The binder covers a stretch of β-strands and adjoining loops on a cupin domain-containing protein from Hyphomicrobiales. This surface is chemically mixed: acidic and basic side chains lie among threonines and nonpolar residues such as valine, isoleucine and alanine.

The target sequence, which may be one domain of the protein, is: MPRRDAGRSIALEEIKWRTWNDRIRGSVPGVSWGSLFTVEEAPGMGLVEIAPGCELPKHHHTPSEVYCVLRGTGTVRIYNKAHDLAPGTTVYIPSNSTHVTINTGDTPLLILYTFPHAAFAEVDYVIDA

The binder is an antibody Fv, and it starts as: VH: EVKLEESGGGLVQPGGSMKLSCAASGFKYKPYWYDWVRQSPEKGLEWVAEIIDPSESNAIHYAESVKGRFTVSRDDSKSSVYLQMNSLRAEDTGIYYCSGVTFHYWGQGTLVTVSA VL: QVVLTQSPGIMSASPGEKVTITCSASSSVDKLYWFQQKPGTSPKLWIYSTFLNKSGVPARFRGSGSGTSYSLTISRMEAEDAATYYCQQRDSGQWTFGGGTKLEIK

The predicted pose of the binder on its target:
Amino acid sequence: MPRRDAGRSIALEEIKWRTWNDRIRGSVPGVSWGSLFTVEEAPGMGLVEIAPGCELPKHHHTPSEVYCVLRGTGTVRIYNKAHDLAPGTTVYIPSNSTHVTINTGDTPLLILYTFPHAAFAEVDYVIDA
Amino acid sequence: EVKLEESGGGLVQPGGSMKLSCAASGFKYKPYWYDWVRQSPEKGLEWVAEIIDPSESNAIHYAESVKGRFTVSRDDSKSSVYLQMNSLRAEDTGIYYCSGVTFHYWGQGTLVTVSA
Amino acid sequence: QVVLTQSPGIMSASPGEKVTITCSASSSVDKLYWFQQKPGTSPKLWIYSTFLNKSGVPARFRGSGSGTSYSLTISRMEAEDAATYYCQQRDSGQWTFGGGTKLEIK
């Protein structure tokens, strides 16, 4: 008999943090991330934390993305437009748009990122030089 | 610690040329975009030019007052940005600042004086 | 091209006094930014996204406004607040500053 899915919850303290790595730089200083939900379960969802003065390097991917800023401040440039980041800010990142996210503040920048449910399984982060 | 340092300012005659440099240090990565901003007593702060990653469309923008006379460039191997200023005029006199990451970081400025 | 007009151009305030500096835009802007500059130093980003204090900016500073009308308010003037304040709007390919407001301590 199929078992009913009652869902699950994840607290910030439960996050399995990983360092961000890319093919150009290897381990990227001051950038950590952790998955919350996969596209098989829900819309793809995770957290990224960027230390002061550090960046999530420029990249793009086919699925669109939404950022929601939970803590800290910074900026994300999507093509030719910079967007300010502060707690409660949400940002729409269109499909295949190059973007770079920088912590211009003095405290950690914590961002919830999301991807569409079906498309998350194909998120290939293309690292830009 | 992030640092931007301008150099190359000085005295120049009207119609002359000058090249400013901005050296970036303390960034964990190359900064992706820079702006030049100048300041004079008469006009206050005035945006001059922006350069972003050369691989992007519309990577370079100029204020109308400097179009055709000024050229911004970058050399990422030296973590540097340059402002080539030609056909200089008295109204170009001012302190020139290098700014990074959409005005979040500023250098100390370099003085350019255009005078006979 | 958006023109930003600051008022007043210069003012003095006594310690403890409420200070209001205005910035008017020639057409509607989305967000406004404020910079502080003291003599002999570079400008510093002070207020971003109209309302938000940059890290280290005292809580007595408050940005407000929308559309074409914006203000920077200091609830109680302190001597260290004496500086020139510039408003700025950011647009892709077009960045403009206001003419500045010089704030002096009495």

Residues are numbered sequentially along each chain, with no antibody numbering scheme, and binder residues are marked VH or VL. Every structure and binding outcome here is a computed prediction, with no experimental measurement behind it. Each mutant is built on the best design so far, the current lead, and compared with it. At first that is the starting design, which cannot be placed reliably on the target.

The first mutant changes VH tyrosine 29 to arginine in CDR-H1 and VH threonine 102 to glutamate in CDR-H3. If these are applied, binding is predicted to go down. Each puts a charge where there was a neutral side chain, but neither design has a dependable binding geometry, so no contact explains the decline.

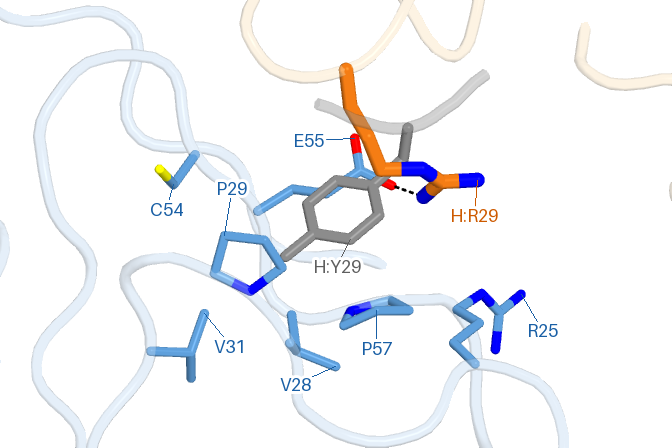
VH tyrosine 29 to arginine, with the old side chain gray, the new one orange, and target residues including Arg25, Glu55 and Pro57 blue. Throughout, dashed lines are the polar contacts of just the one model drawn; the description keeps to bonds found in a majority of the models.

Next come VH tyrosine 32 to isoleucine in CDR-H1 and VL leucine 52 to phenylalanine in CDR-L2. The computed verdict is that binding worsens. One loop loses an aromatic ring and another gains one. The binder's placement stays uncertain, and we cannot separate the two effects.

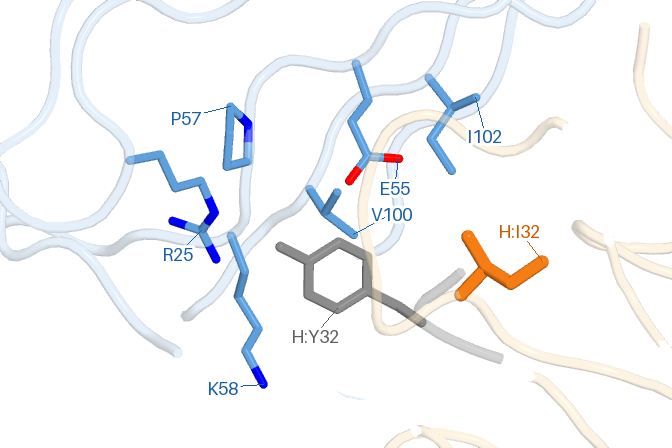
VH tyrosine 32 to isoleucine, shown with target residues including Glu55, Val100 and Ile102.

Applied alone, VL tyrosine 33 to proline in CDR-L1 is predicted to be detrimental to binding. Proline removes both the phenol ring and a backbone hydrogen-bond donor, and it restricts the backbone. Any of these could matter, but there is no trustworthy complex in which to check.

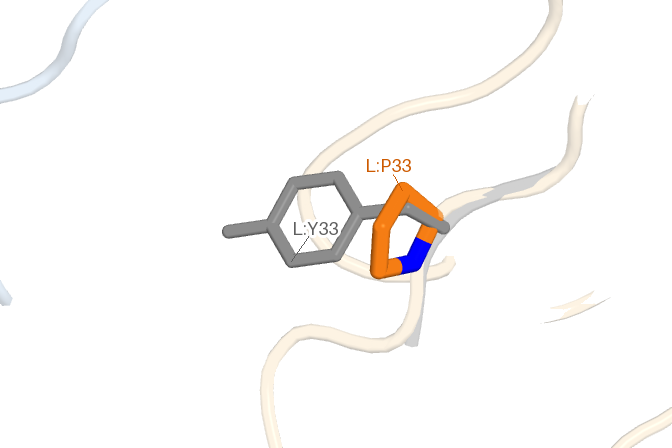
VL tyrosine 33 to proline, with the earlier binder laid onto the mutant's pose and no target residue close enough to draw.

With VH tryptophan 33 to leucine in CDR-H1 and VH glutamate 56 to glutamine in CDR-H2, predicted affinity goes down. The pair gives up a broad aromatic surface and a negative charge. Again there are no reliable contacts to interpret, and the starting design remains the current lead.

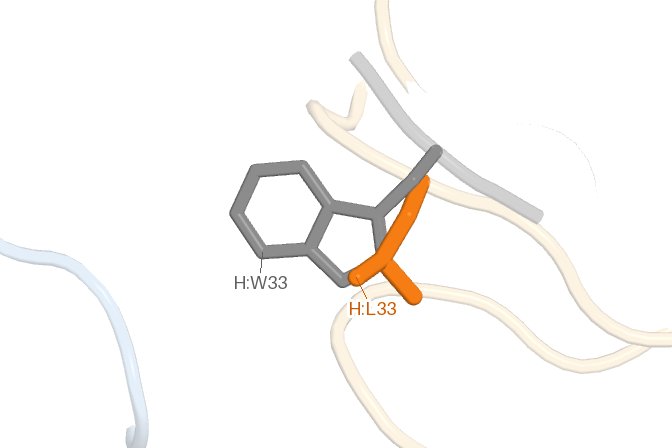
VH tryptophan 33 to leucine, with the earlier binder overlaid on the mutant's pose and no target residue in range.

Changing VH proline 31 to aspartate in CDR-H1 probably improves binding, and by a large margin. The model now settles on a definite complex. VH Asp31 rests against target Glu55 and Val100, hydrogen-bonds to the backbone of target Lys58, and uses its own backbone to bond with target Arg77.

Replacing proline may let the loop take a more suitable shape while adding a short polar side chain to anchor it. The nearby negative charge of target Glu55 should be unfavorable, but appears to be tolerated. This mutant becomes the current lead.

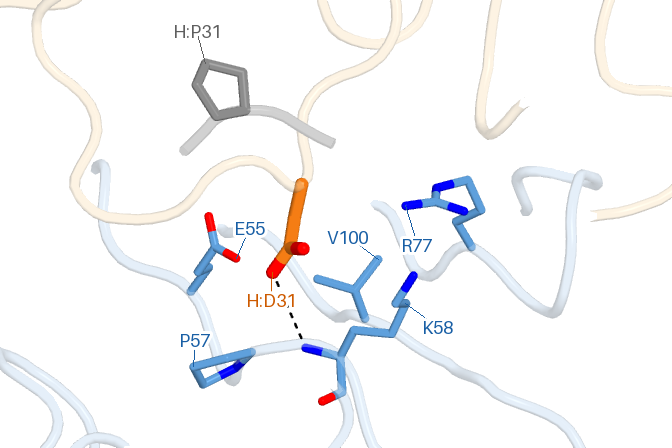
VH proline 31 to aspartate, among target Glu55, Pro57, Lys58, Arg77 and Val100.

Carrying VH glutamate 56 to aspartate, the design is expected to bind about as well as the current lead. The glutamate lies against target Tyr79, hydrogen-bonds to target Thr98 and bonds through its backbone to target Asn80. The shorter aspartate instead hydrogen-bonds to target Tyr79 and Asn80.

Nearby, VH Asp53 loses its salt bridge to target Lys58, and both it and VH Ser57 lose backbone bonds to target Asn80. The new interactions may offset these losses, but the change is not kept.

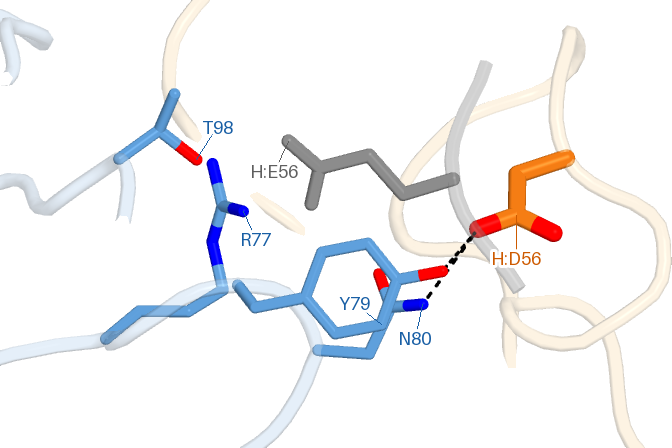
VH glutamate 56 to aspartate, beside target Arg77, Tyr79, Asn80 and Thr98.

If VH tyrosine 29 to phenylalanine is combined with VH aspartate 53 to glutamate in CDR-H2, predicted binding falls sharply. VH Tyr29 lies against target Arg25, Glu55 and Pro57, whereas phenylalanine finds no lasting contact. The longer VH Glu53 keeps the salt bridge to target Lys58 and adds one to target Arg77, but gives up its backbone bond to target Asn80.

The surroundings shift as well. VH Asp31 loses its backbone bond to target Arg77, and VH Glu56 and Ser57 lose theirs to target Asn80, although VH Asn58 gains one. VH Lys28 meets target Glu55 but also approaches the like-charged target Arg25. An extra salt bridge seems poor compensation for disturbing both loops, though we cannot assign the loss to either change alone.

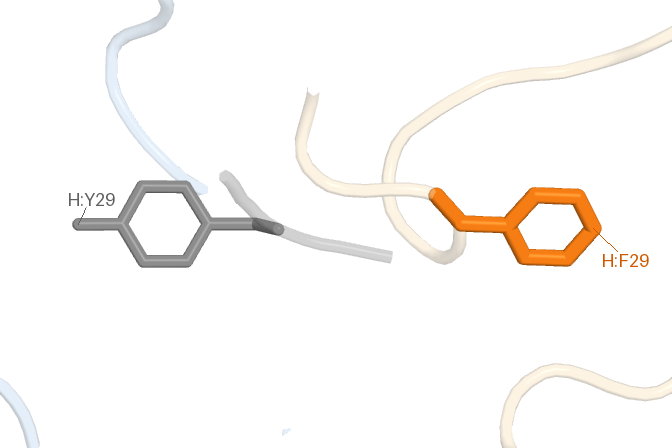
VH tyrosine 29 to phenylalanine, with the earlier binder superimposed on the mutant's pose and no target residue near enough to show.

For VH tyrosine 29 to serine together with VH glutamate 56 to glutamine, the modelled verdict is weaker binding. Serine touches and hydrogen-bonds to target Glu55, but lacks the ring's contacts with target Arg25 and Pro57. Glutamine stays against target Tyr79 without the bonds to target Asn80 and Thr98.

Hydrogen bonds also disappear between VH Asp31 and target Arg77, and between VL Tyr48 and the backbone of target Gly74. Lost packing and lost polar contacts may both contribute. The current lead stands.

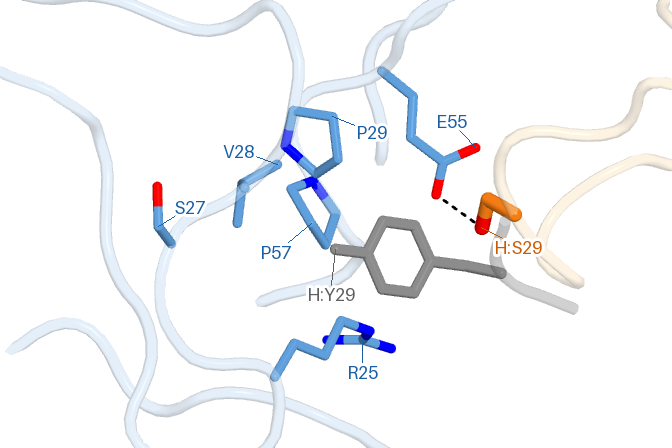
VH tyrosine 29 to serine, with target residues including Arg25, Val28, Glu55 and Pro57.

Applied to the current lead, VH aspartate 31 to phenylalanine is predicted to be highly detrimental to binding. The aspartate's contacts with target Glu55, Lys58, Arg77 and Val100 give way to a complex that can no longer be modelled reliably. Simply being rid of proline therefore seems insufficient: the small size or polarity of aspartate probably matters too. VH Asp31 stays.

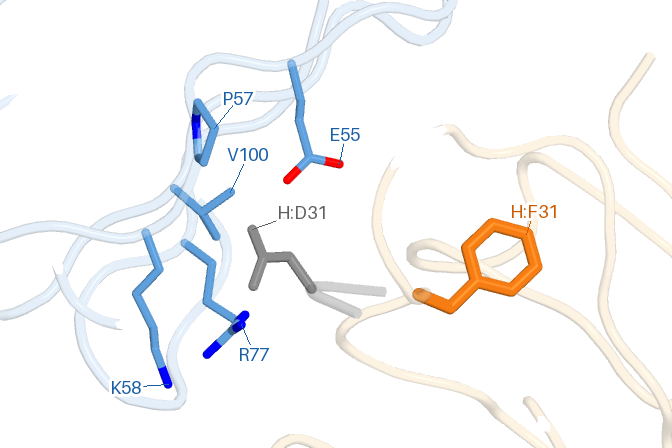
VH aspartate 31 to phenylalanine, laid onto the earlier design's pose beside target Glu55, Pro57, Lys58, Arg77 and Val100.

For the mutant with VH lysine 28 to tyrosine in CDR-H1 and VL leucine 52 to asparagine, predicted affinity goes up. Both positions keep their partners, target Pro29 for VH Tyr28 and target Ala86 for VL Asn52, while VL Tyr48 loses its bond to the backbone of target Gly74.

These contacts do not explain the gain. Aromatic rings often sit well against proline, which could favor the tyrosine, but neither change is tested alone. Both are carried forward in the new current lead.

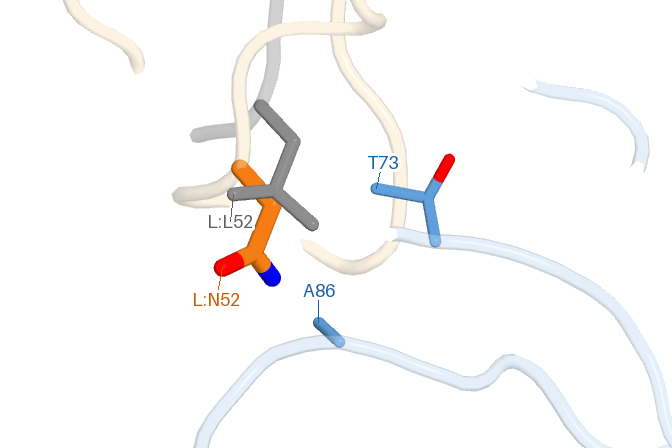
VL leucine 52 to asparagine, near target Thr73 and Ala86.

Changing VH isoleucine 52 to aspartate in CDR-H2 probably impairs binding, and the computed loss is large. Isoleucine fits against target Arg77 and Asn80. Aspartate keeps only the arginine as a partner and forms a salt bridge with it. Further bridges appear from VH Glu50 to target Arg77 and from VH Asp31 to target Arg25.

Meanwhile, VH Tyr28 moves from target Pro29 to Glu55, and VH Tyr29 comes away from target Arg25 and Glu55. Charged groups must shed water to pair in an interface, so the new bridges may not repay the packing they replace. The isoleucine is retained.

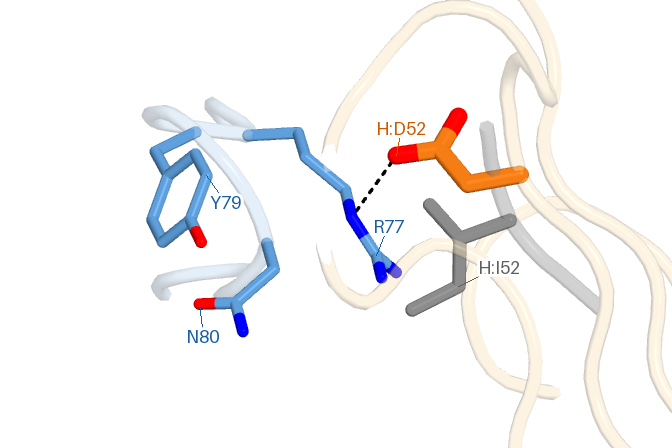
VH isoleucine 52 to aspartate, with target Arg77, Tyr79 and Asn80.

Carrying VH asparagine 58 to aspartate in CDR-H2, the binder is predicted to be about as strong as the current lead. Either residue only grazes target Asn80, so the added charge probably has little to act on. The change is left behind.

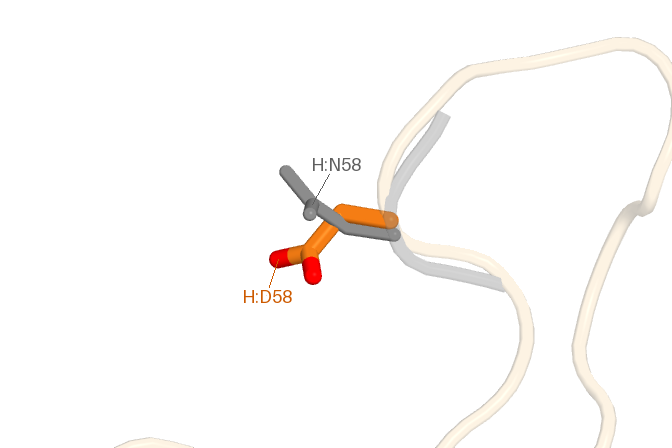
VH asparagine 58 to aspartate, with no target residue close enough to draw.

If we change VH serine 57 to glycine in CDR-H2 and VL glycine 93 to lysine in CDR-L3, binding is expected to stay roughly flat. VH position 57 bonds to target Asn80 through its backbone, which glycine also does. VL position 93 has no persistent target contact before or after. This plausibly explains the indifference, and neither change is adopted.

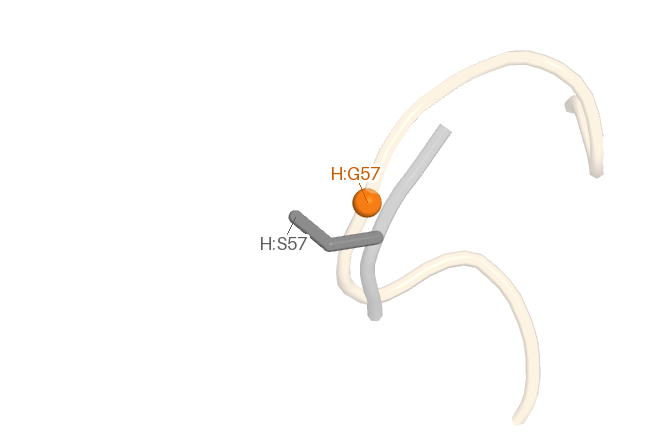
VH serine 57 to glycine, with no target residue within drawing range.

Now take VH threonine 102 to lysine with the framework change VL tyrosine 48 to phenylalanine. The predicted verdict is improved binding. Threonine only brushes target Ala82, whereas lysine lies against it, hydrogen-bonds to its backbone and forms a salt bridge with target Asp84. VL Phe48 keeps the ring's contacts with target Thr73 and Asp84, but loses the contact with target Ala86 and the bond to the backbone of target Leu85.

Lysine's reach and charge suggest a reason for the gain, although the result belongs to the pair. Both changes enter the current lead.

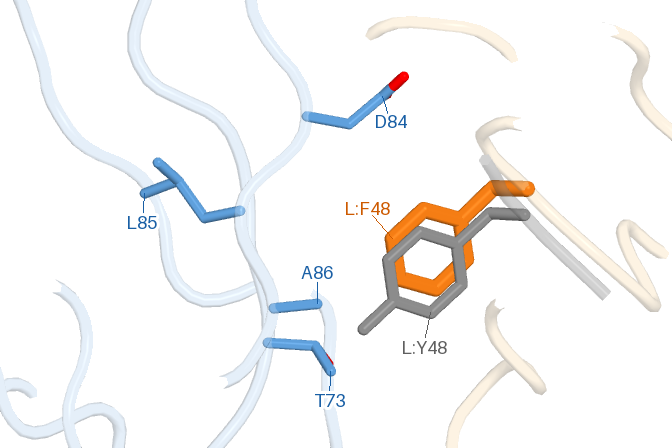
VL tyrosine 48 to phenylalanine, beside target Thr73, Asp84, Leu85 and Ala86.

Applied on its own to this lead, VH tyrosine 29 to phenylalanine is predicted to weaken binding. Tyrosine here nestles against target Arg25, Val28, Glu55 and Pro57, and phenylalanine again holds no stable contact. Only a hydroxyl distinguishes them, so that group may help seat the ring among charged neighbors, although no specific hydrogen bond is evident. The tyrosine is kept.

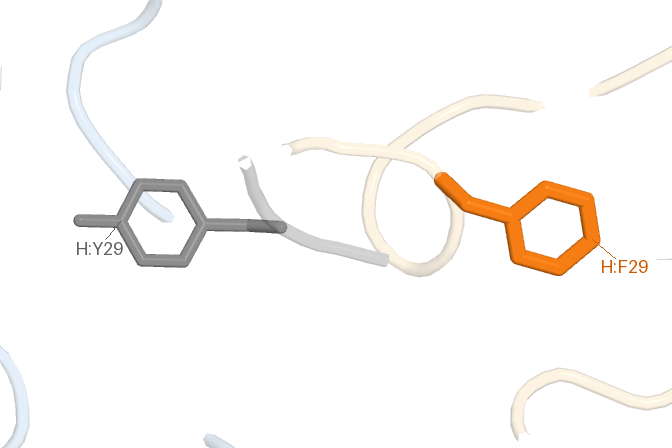
VH tyrosine 29 to phenylalanine, with the earlier binder placed on the mutant's pose and no target residue near enough to draw.

The best design overall carries VH lysine 28 to tyrosine, VH proline 31 to aspartate, VH threonine 102 to lysine, VL tyrosine 48 to phenylalanine and VL leucine 52 to asparagine. It is predicted to bind far better than the start, through a confidently modelled interface.

Its sequence is: VH: EVKLEESGGGLVQPGGSMKLSCAASGFYYKDYWYDWVRQSPEKGLEWVAEIIDPSESNAIHYAESVKGRFTVSRDDSKSSVYLQMNSLRAEDTGIYYCSGVKFHYWGQGTLVTVSA VL: QVVLTQSPGIMSASPGEKVTITCSASSSVDKLYWFQQKPGTSPKLWIFSTFNNKSGVPARFRGSGSGTSYSLTISRMEAEDAATYYCQQRDSGQWTFGGGTKLEIK

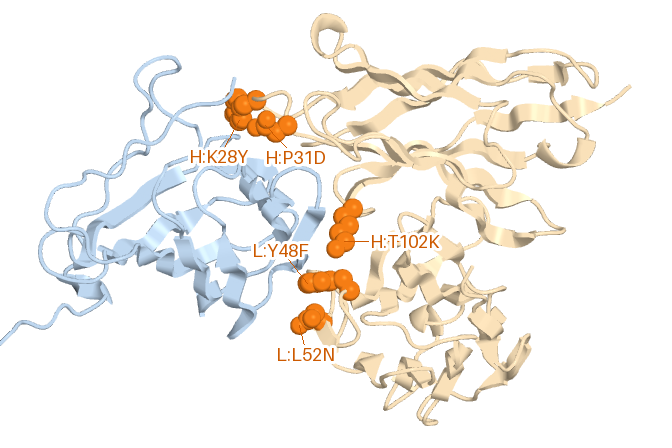
The whole final complex, with the target pale blue, the binder pale orange, and side chains that differ from the start as orange spheres.

What does this target want from a binder? In CDR-H1, the predictions favor a short, polar aspartate at VH position 31, bonding to the backbone of target Lys58, and a tyrosine at VH position 29 against target Arg25 and Glu55. In CDR-H2, they favor nonpolar isoleucine at VH position 52 against target Arg77, alongside the salt bridge from VH Asp53 to target Lys58 and backbone bonds to target Asn80. They also favor two pairings: a long, positive lysine at VH position 102 with VL Phe48, both meeting target Asp84, and aromatic VH Tyr28 with polar VL Asn52.

Other modelled contacts are less well tested. VH Tyr32 and Trp33 cover target Ile102, VL Tyr33 bonds to target Asp84, and CDR-H3 and the residues around VL Ser55 engage the target loop from Thr104 to Asp106. VH positions 56 to 58 and VL position 93 appear to allow some variation.

The predictions argue against proline or phenylalanine at VH position 31, against removing the hydroxyl of VH Tyr29, and against adding salt bridges to target Arg77 at the expense of existing packing.